The chemical problem at this site is that greasy and charged side chains lie side by side on a mostly helical surface. A binder has to cover leucines and aromatic rings while accommodating the acids and bases among them. The target is a DUF3151 domain-containing protein from Actinomycetota, and the binder is a nanobody of 112 residues. Every structure and binding outcome described here comes from computation, not measurement.

Target sequence: MNDSHEVSLSKNGPPETVLPPENSIAAESLKEALQKPEEQIRDAVAEVLINWPNDLMAWATLGDFGRDQIESYAAYRVGYHRGLDRLRQSGWKGSGFVLWENVENLGFLRSLEGLAKLSNEIGDIEESDRCYHFLKQLDPSYQK

Starting nanobody: EVQLVESGGGLVQAGGSLRLSCVASGIKIQHRFMAWYRQPPGNERDWVATIYVIYIVYADSVKGRFTVSRDNAKNTLYLQMNSLEPEDTATYYCWDHRNRIWGQGTLVTVSS

The predicted pose of the binder on its target:
Amino acid sequence: MNDSHEVSLSKNGPPETVLPPENSIAAESLKEALQKPEEQIRDAVAEVLINWPNDLMAWATLGDFGRDQIESYAAYRVGYHRGLDRLRQSGWKGSGFVLWENVENLGFLRSLEGLAKLSNEIGDIEESDRCYHFLKQLDPSYQK
Amino acid sequence: EVQLVESGGGLVQAGGSLRLSCVASGIKIQHRFMAWYRQPPGNERDWVATIYVIYIVYADSVKGRFTVSRDNAKNTLYLQMNSLEPEDTATYYCWDHRNRIWGQGTLVTVSS
């Protein structure tokens, strides 16, 4: 029985969590979406999410291609929420590092960063500050 | 203020190579959707390649000959162009999707 409480140590410091890799078919579908003409990319990414609604990279990508600030905010919020759940399922207990250097973490980290930016843009400054503080806690090398 | 500045264009003979640079300021290029486009004389801009997070995708006409890379420390996007042909003659532009900003362009002329 795998223990979800196991914390991996990074080669240079305190406990580190790395998310499991995304589904390879979903990742290839996302790559194919990015090959479309730029004006079609948003809809193609949305189709990836219909088929793979847990894919974190795709949620962050939908946020990047949102048609307005609220659509982007909502997509980042979903990627953040699902990513946080997955992080906890991977043994993260609210402490330790989740680093940008690991590609497996990028869907979650990019969603959190997008949420920070969009919260500021829509006037939710407390949420924006919370998100930026959290990014720094997860990866001390983070800079806005 | 976001700015993109392309450089590295010039005159090169067919079969030759060039490396284009796009230096960004006002943004961090890491993980961003950025692209290379080119505009042949008298024609519309054509998509060349895109880099986004870990993904790099190319137009069929340049696959195997052109390579995109980036240097996050220098905040610079590169386009390595090998096996150049006269049909590659164009002004090459860097594009940032989020801010919808073009650079000024850099002219590449490939002679027979």

Residues are numbered sequentially along each chain, not by an antibody scheme. Every replacement is made in the binder and judged against the working design, the best one so far, which is initially the starting nanobody.

In CDR1, binder Phe33 rests against target Leu34, Ile41 and Phe65; in CDR2, Val53 meets target Met57 and Arg110. What do F33M and V53A together do to binding?

Result: They are predicted to impair it greatly. Met33 misses target Ile41, and Ala53 only grazes the surface. Poorer filling probably costs more than a new salt bridge from binder Arg32 to target Glu113 returns, though neither replacement is isolated.

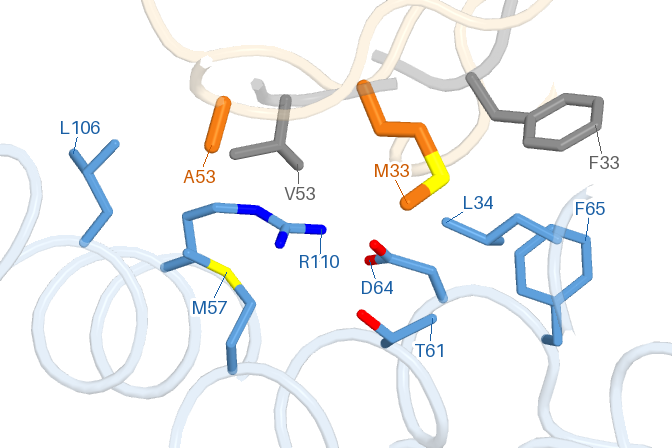
F33M and V53A near target Leu34, Met57, Phe65 and Arg110, with old side chains gray, new ones orange and target residues blue. The close-ups each come from a single predicted structure, whose polar contacts are dashed; the description keeps to bonds found in a majority of the models.

In CDR2, binder Tyr55 lies on target Leu30, Lys31 and Leu34, and Val57 on target Lys31 and Gln35. Do Y55K and V57A hurt or help?

Result: They hurt badly in the prediction, which finds no reliable binding arrangement. The pair removes nonpolar surface and may bring a positive charge near target Lys31; either could be responsible.

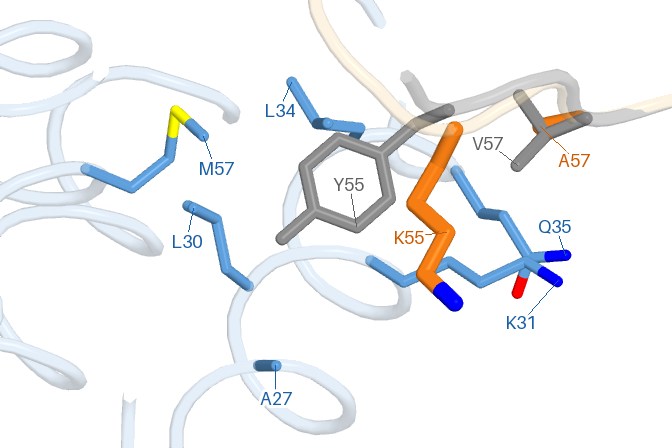
Y55K and V57A, laid onto the earlier pose, near target Leu30, Lys31, Leu34 and Gln35.

Binder Tyr52, also in CDR2, contacts target Leu34, Thr61 and Asp64 and hydrogen-bonds to Thr61, Asp64 and Arg110. With Y52E, plus Y55Q at the ring covering target Leu30, Lys31 and Leu34, does the binder gain or lose affinity?

Result: It loses much of its predicted affinity, and its placement becomes uncertain. Two rings are gone, and a glutamate might be repelled by target Asp64.

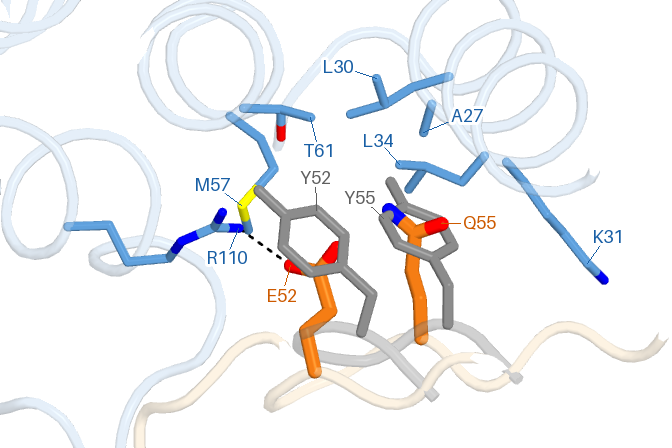
Y52E and Y55Q near target Lys31, Leu34, Thr61 and Arg110.

Binder Lys28, in CDR1, hydrogen-bonds to the backbone of target Gln143. What happens to binding when K28P is combined with Y55R, replacing the tyrosine beside target Leu30, Lys31 and Leu34?

Result: Predicted binding is impaired, and the nanobody docks differently. Arg55 now lies against target Asp68, while Pro28 just brushes target Glu38. Losing both original attachments may favor the move.

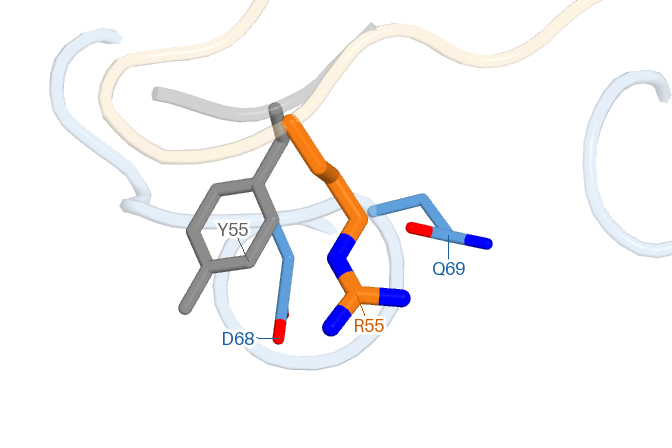
Y55R near target Asp68 and Gln69, with the old binder laid onto the new pose.

Y55F removes only the hydroxyl from the binder ring that sits on target Leu30, Lys31 and Leu34. Does this hurt or help?

Result: It is predicted to hurt severely. Phe55 keeps those neighbors and adds target Ala27, but elsewhere contacts trade places, with losses including binder Phe33 against target Ile41 and the Lys28 hydrogen bond. The hydroxyl has no identified hydrogen-bond partner on the target, so the local contacts do not explain the size of the drop.

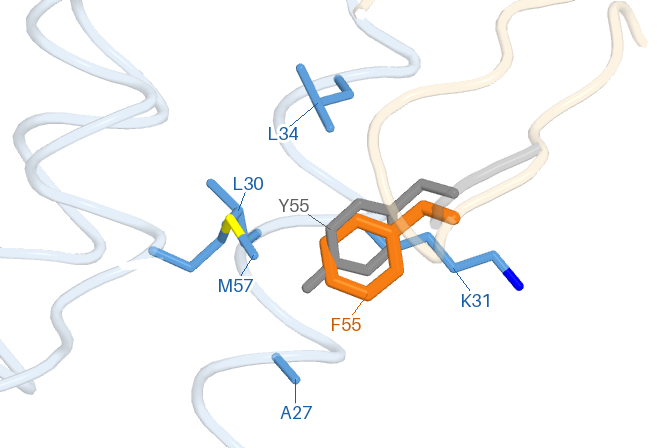
Y55F near target Ala27, Leu30, Lys31 and Leu34.

Y52L puts an aliphatic side chain where the binder's tyrosine touches target Leu34 and bonds to Thr61, Asp64 and Arg110. Is affinity gained or lost?

Result: Computed affinity falls sharply, with no dependable docking position. Leucine is greasy but has neither a flat ring nor a hydroxyl, which suggests that hydrophobicity alone is insufficient here.

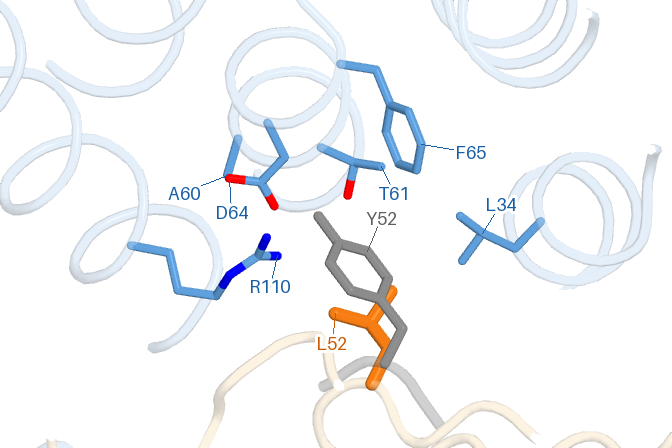
Y52L near target Leu34, Thr61, Asp64 and Arg110.

Binder Phe33 touches target Leu34, Ile41 and Phe65, and Tyr55 touches target Leu30, Lys31 and Leu34. What do F33Y and Y55P do to binding?

Result: They are expected to impair it greatly, and no convincing complex emerges. The added hydroxyl may suit its greasy surroundings poorly, while proline removes a ring and constrains CDR2. Their effects cannot be separated.

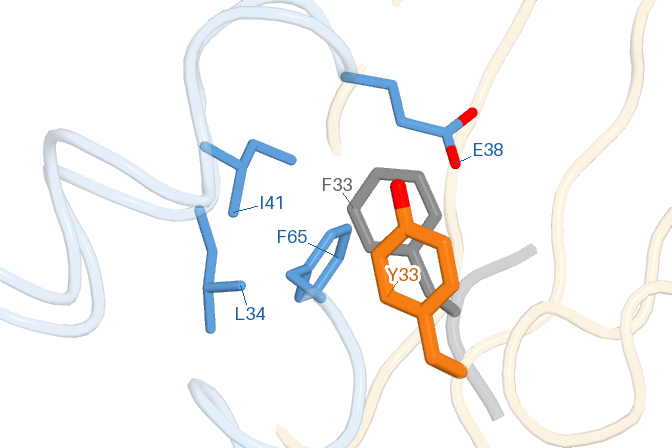
F33Y near target Leu34, Glu38, Ile41 and Phe65.

Binder His31, in CDR1, leans on target Trp100, Leu106 and Arg110, while Arg98, in CDR3, only skims target Lys117. Do H31F and R98S hurt or help?

Result: They are predicted to help, and both enter the working design. Phe31 sits against target Trp100 and Leu106, and Ser98 makes no lasting target contact. A less polar ring plausibly suits that hydrophobic pair, and removing arginine may ease repulsion from target Lys117. Neither can be credited alone.

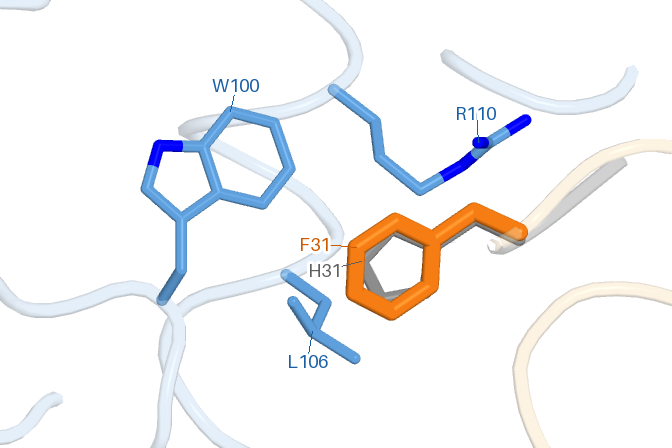
H31F near target Trp100, Leu106 and Arg110.

Binder Tyr55 covers the target's Leu30, Lys31 and Leu34, while neighboring Ile56 scarcely reaches target Lys31. With Y55I and I56L, does affinity rise or fall?

Result: Predicted affinity falls. Ile55 retains target Lys31 and Leu34 but not Leu30, and Leu56 remains peripheral. Reduced coverage may contribute, although the earlier phenylalanine shows that coverage is not the whole story at position 55.

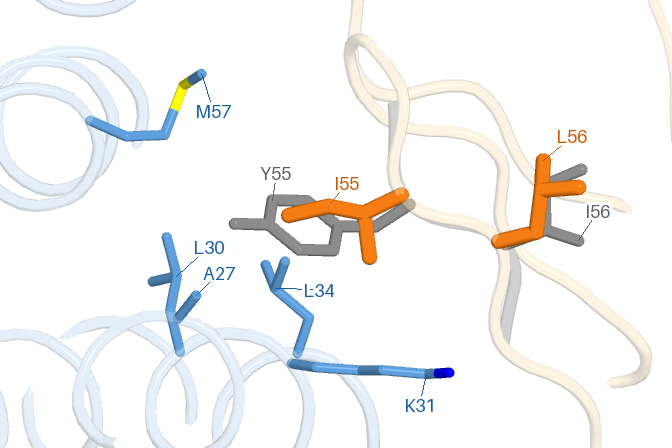
Y55I and I56L near target Leu30, Lys31 and Leu34.

F33N places a small amide where the binder's ring meets the nonpolar side chains around target Phe65. What does it do to binding?

Result: Modelled binding is greatly impaired. Asn33 hydrogen-bonds to target Asp64 but gives up the ring's packing, and binder Tyr52 loses hold of target Thr61. The new polar contacts, including an Arg32 salt bridge to target Glu113, apparently cannot compensate.

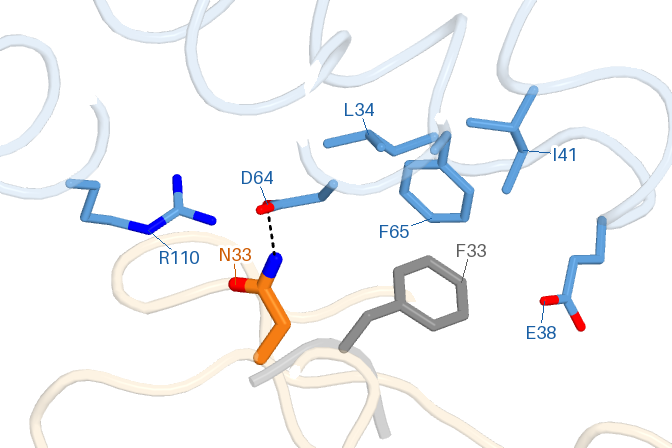
F33N near target Leu34, Ile41, Asp64 and Phe65.

In the working design, binder Val57 touches target Lys31, Leu34 and Gln35. Does V57F hurt or help?

Result: It helps predicted binding and is carried forward. Phe57 has the same neighbors, and its broader face probably covers the leucine and the carbon stems of lysine and glutamine more fully. Nearby contacts adjust: binder Tyr52 gains target Phe65, Phe33 trades target Leu34 for Glu38, and Tyr55 leaves target Leu30.

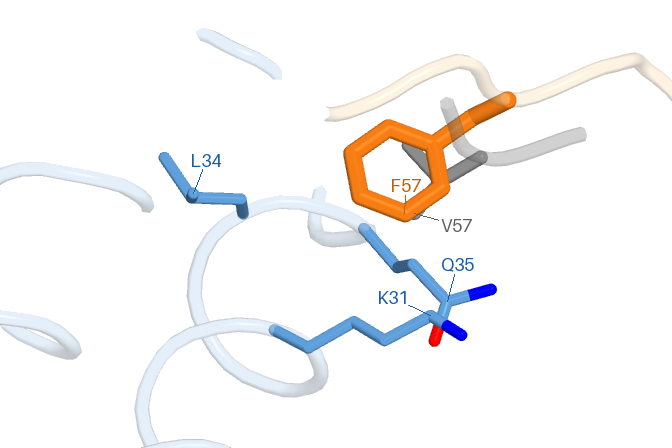
V57F near target Lys31, Leu34 and Gln35.

Binder Tyr52 now nestles among target Leu34, Thr61, Asp64 and Phe65, hydrogen-bonding to Asp64 and Arg110. Does Y52R gain or lose affinity?

Result: It loses heavily in the prediction, and the binder has no well-defined placement. Arginine could pair with target Asp64, but it would also face target Arg110. A neutral hydroxyl that both donates and accepts hydrogen bonds seems better suited to serving opposite charges.

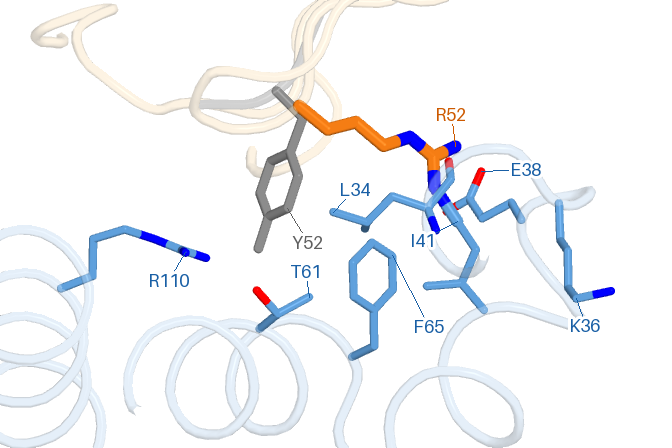
Y52R near target Leu34, Thr61, Phe65 and Arg110.

Binder Tyr55 currently contacts target Lys31, Leu34 and Met57, and binder Phe57 contacts target Lys31, Leu34 and Gln35. What do Y55F and F57V do to binding?

Result: They are predicted to impair it greatly. The binder shifts, Phe55 slides toward target Ala27 and Leu30, and Phe33 loses target Glu38 and Ile41. Val57 keeps the same neighbors. Each residue is also disfavored in an earlier single comparison, so both probably contribute.

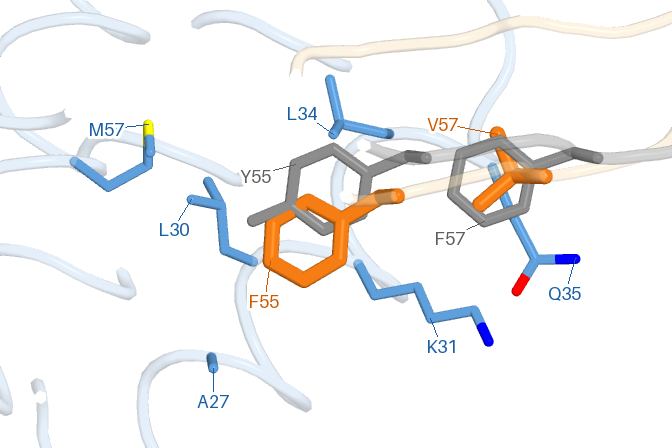
Y55F and F57V near target Ala27, Leu30, Lys31, Leu34 and Gln35.

Binder Phe31 rests on target Trp100 and Leu106, and Phe33 on target Glu38, Ile41 and Phe65. Do F31I and F33L hurt or help?

Result: They hurt predicted binding severely. Ile31 exchanges target Leu106 for Arg110, Leu33 keeps only Phe65, and binder Trp95 loses its hydrogen bond to target Glu38. The branched chains appear to lack the rings' reach, though their separate costs are unknown.

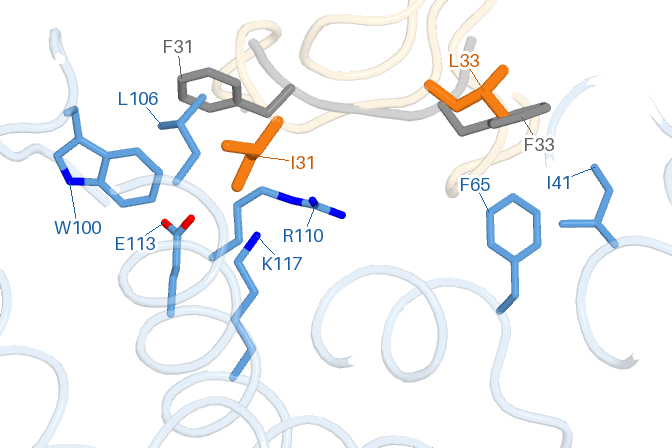
F31I and F33L near target Ile41, Phe65, Trp100, Leu106 and Arg110.

F57I puts a branched chain in place of the binder ring lying across target Lys31, Leu34 and Gln35. Is affinity gained or lost?

Result: Some predicted affinity is lost. Ile57 touches target Leu34 and Gln35 but misses Lys31. Like valine, it probably covers this patch less fully than phenylalanine.

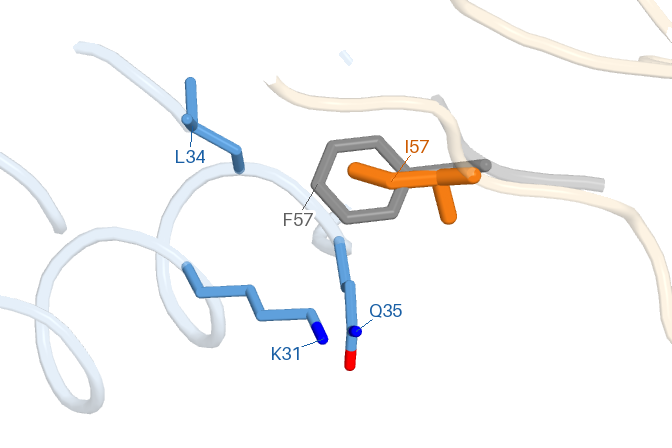
F57I near target Lys31, Leu34 and Gln35.

The best design overall carries H31F, R98S and V57F. It is predicted to bind far better than the starting nanobody, with a confidently modelled interface.

Final nanobody: EVQLVESGGGLVQAGGSLRLSCVASGIKIQFRFMAWYRQPPGNERDWVATIYVIYIFYADSVKGRFTVSRDNAKNTLYLQMNSLEPEDTATYYCWDHSNRIWGQGTLVTVSS

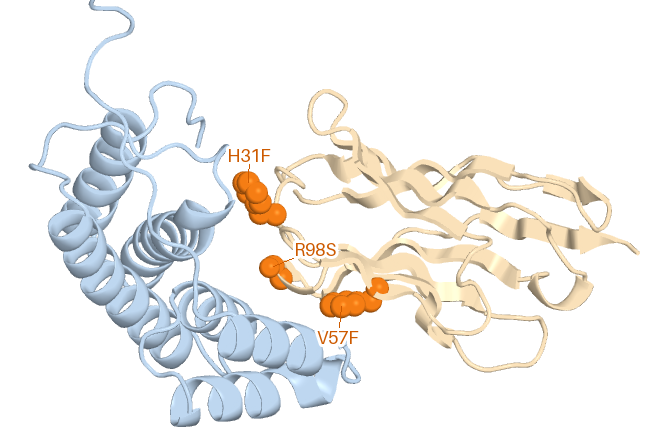
The whole final complex, with the target pale blue, the binder pale orange and side chains that differ from the start as orange spheres.

For this target, the predictions favor aromatic coverage of the nonpolar patches, with neutral hydrogen-bonding groups at the charges. Binder position 33 favors phenylalanine against target Ile41 and Phe65, and position 57 favors it across target Lys31, Leu34 and Gln35. Phenylalanine at 31 suits target Trp100 and Leu106, although its benefit is seen only together with serine at 98. Position 52 favors tyrosine, whose hydroxyl links target Asp64 and Arg110. Position 55 also favors tyrosine, even over phenylalanine, for reasons the contacts leave unclear.

Binder Trp95 and His97, in CDR3, hydrogen-bond to target Glu38, and Lys28 reaches the backbone of target Gln143. These contacts persist in the best design, but none is tested by a lone replacement. The predictions argue against exchanging the interface rings for aliphatic, small polar or charged side chains, and against giving up packing for an extra hydrogen bond or salt bridge.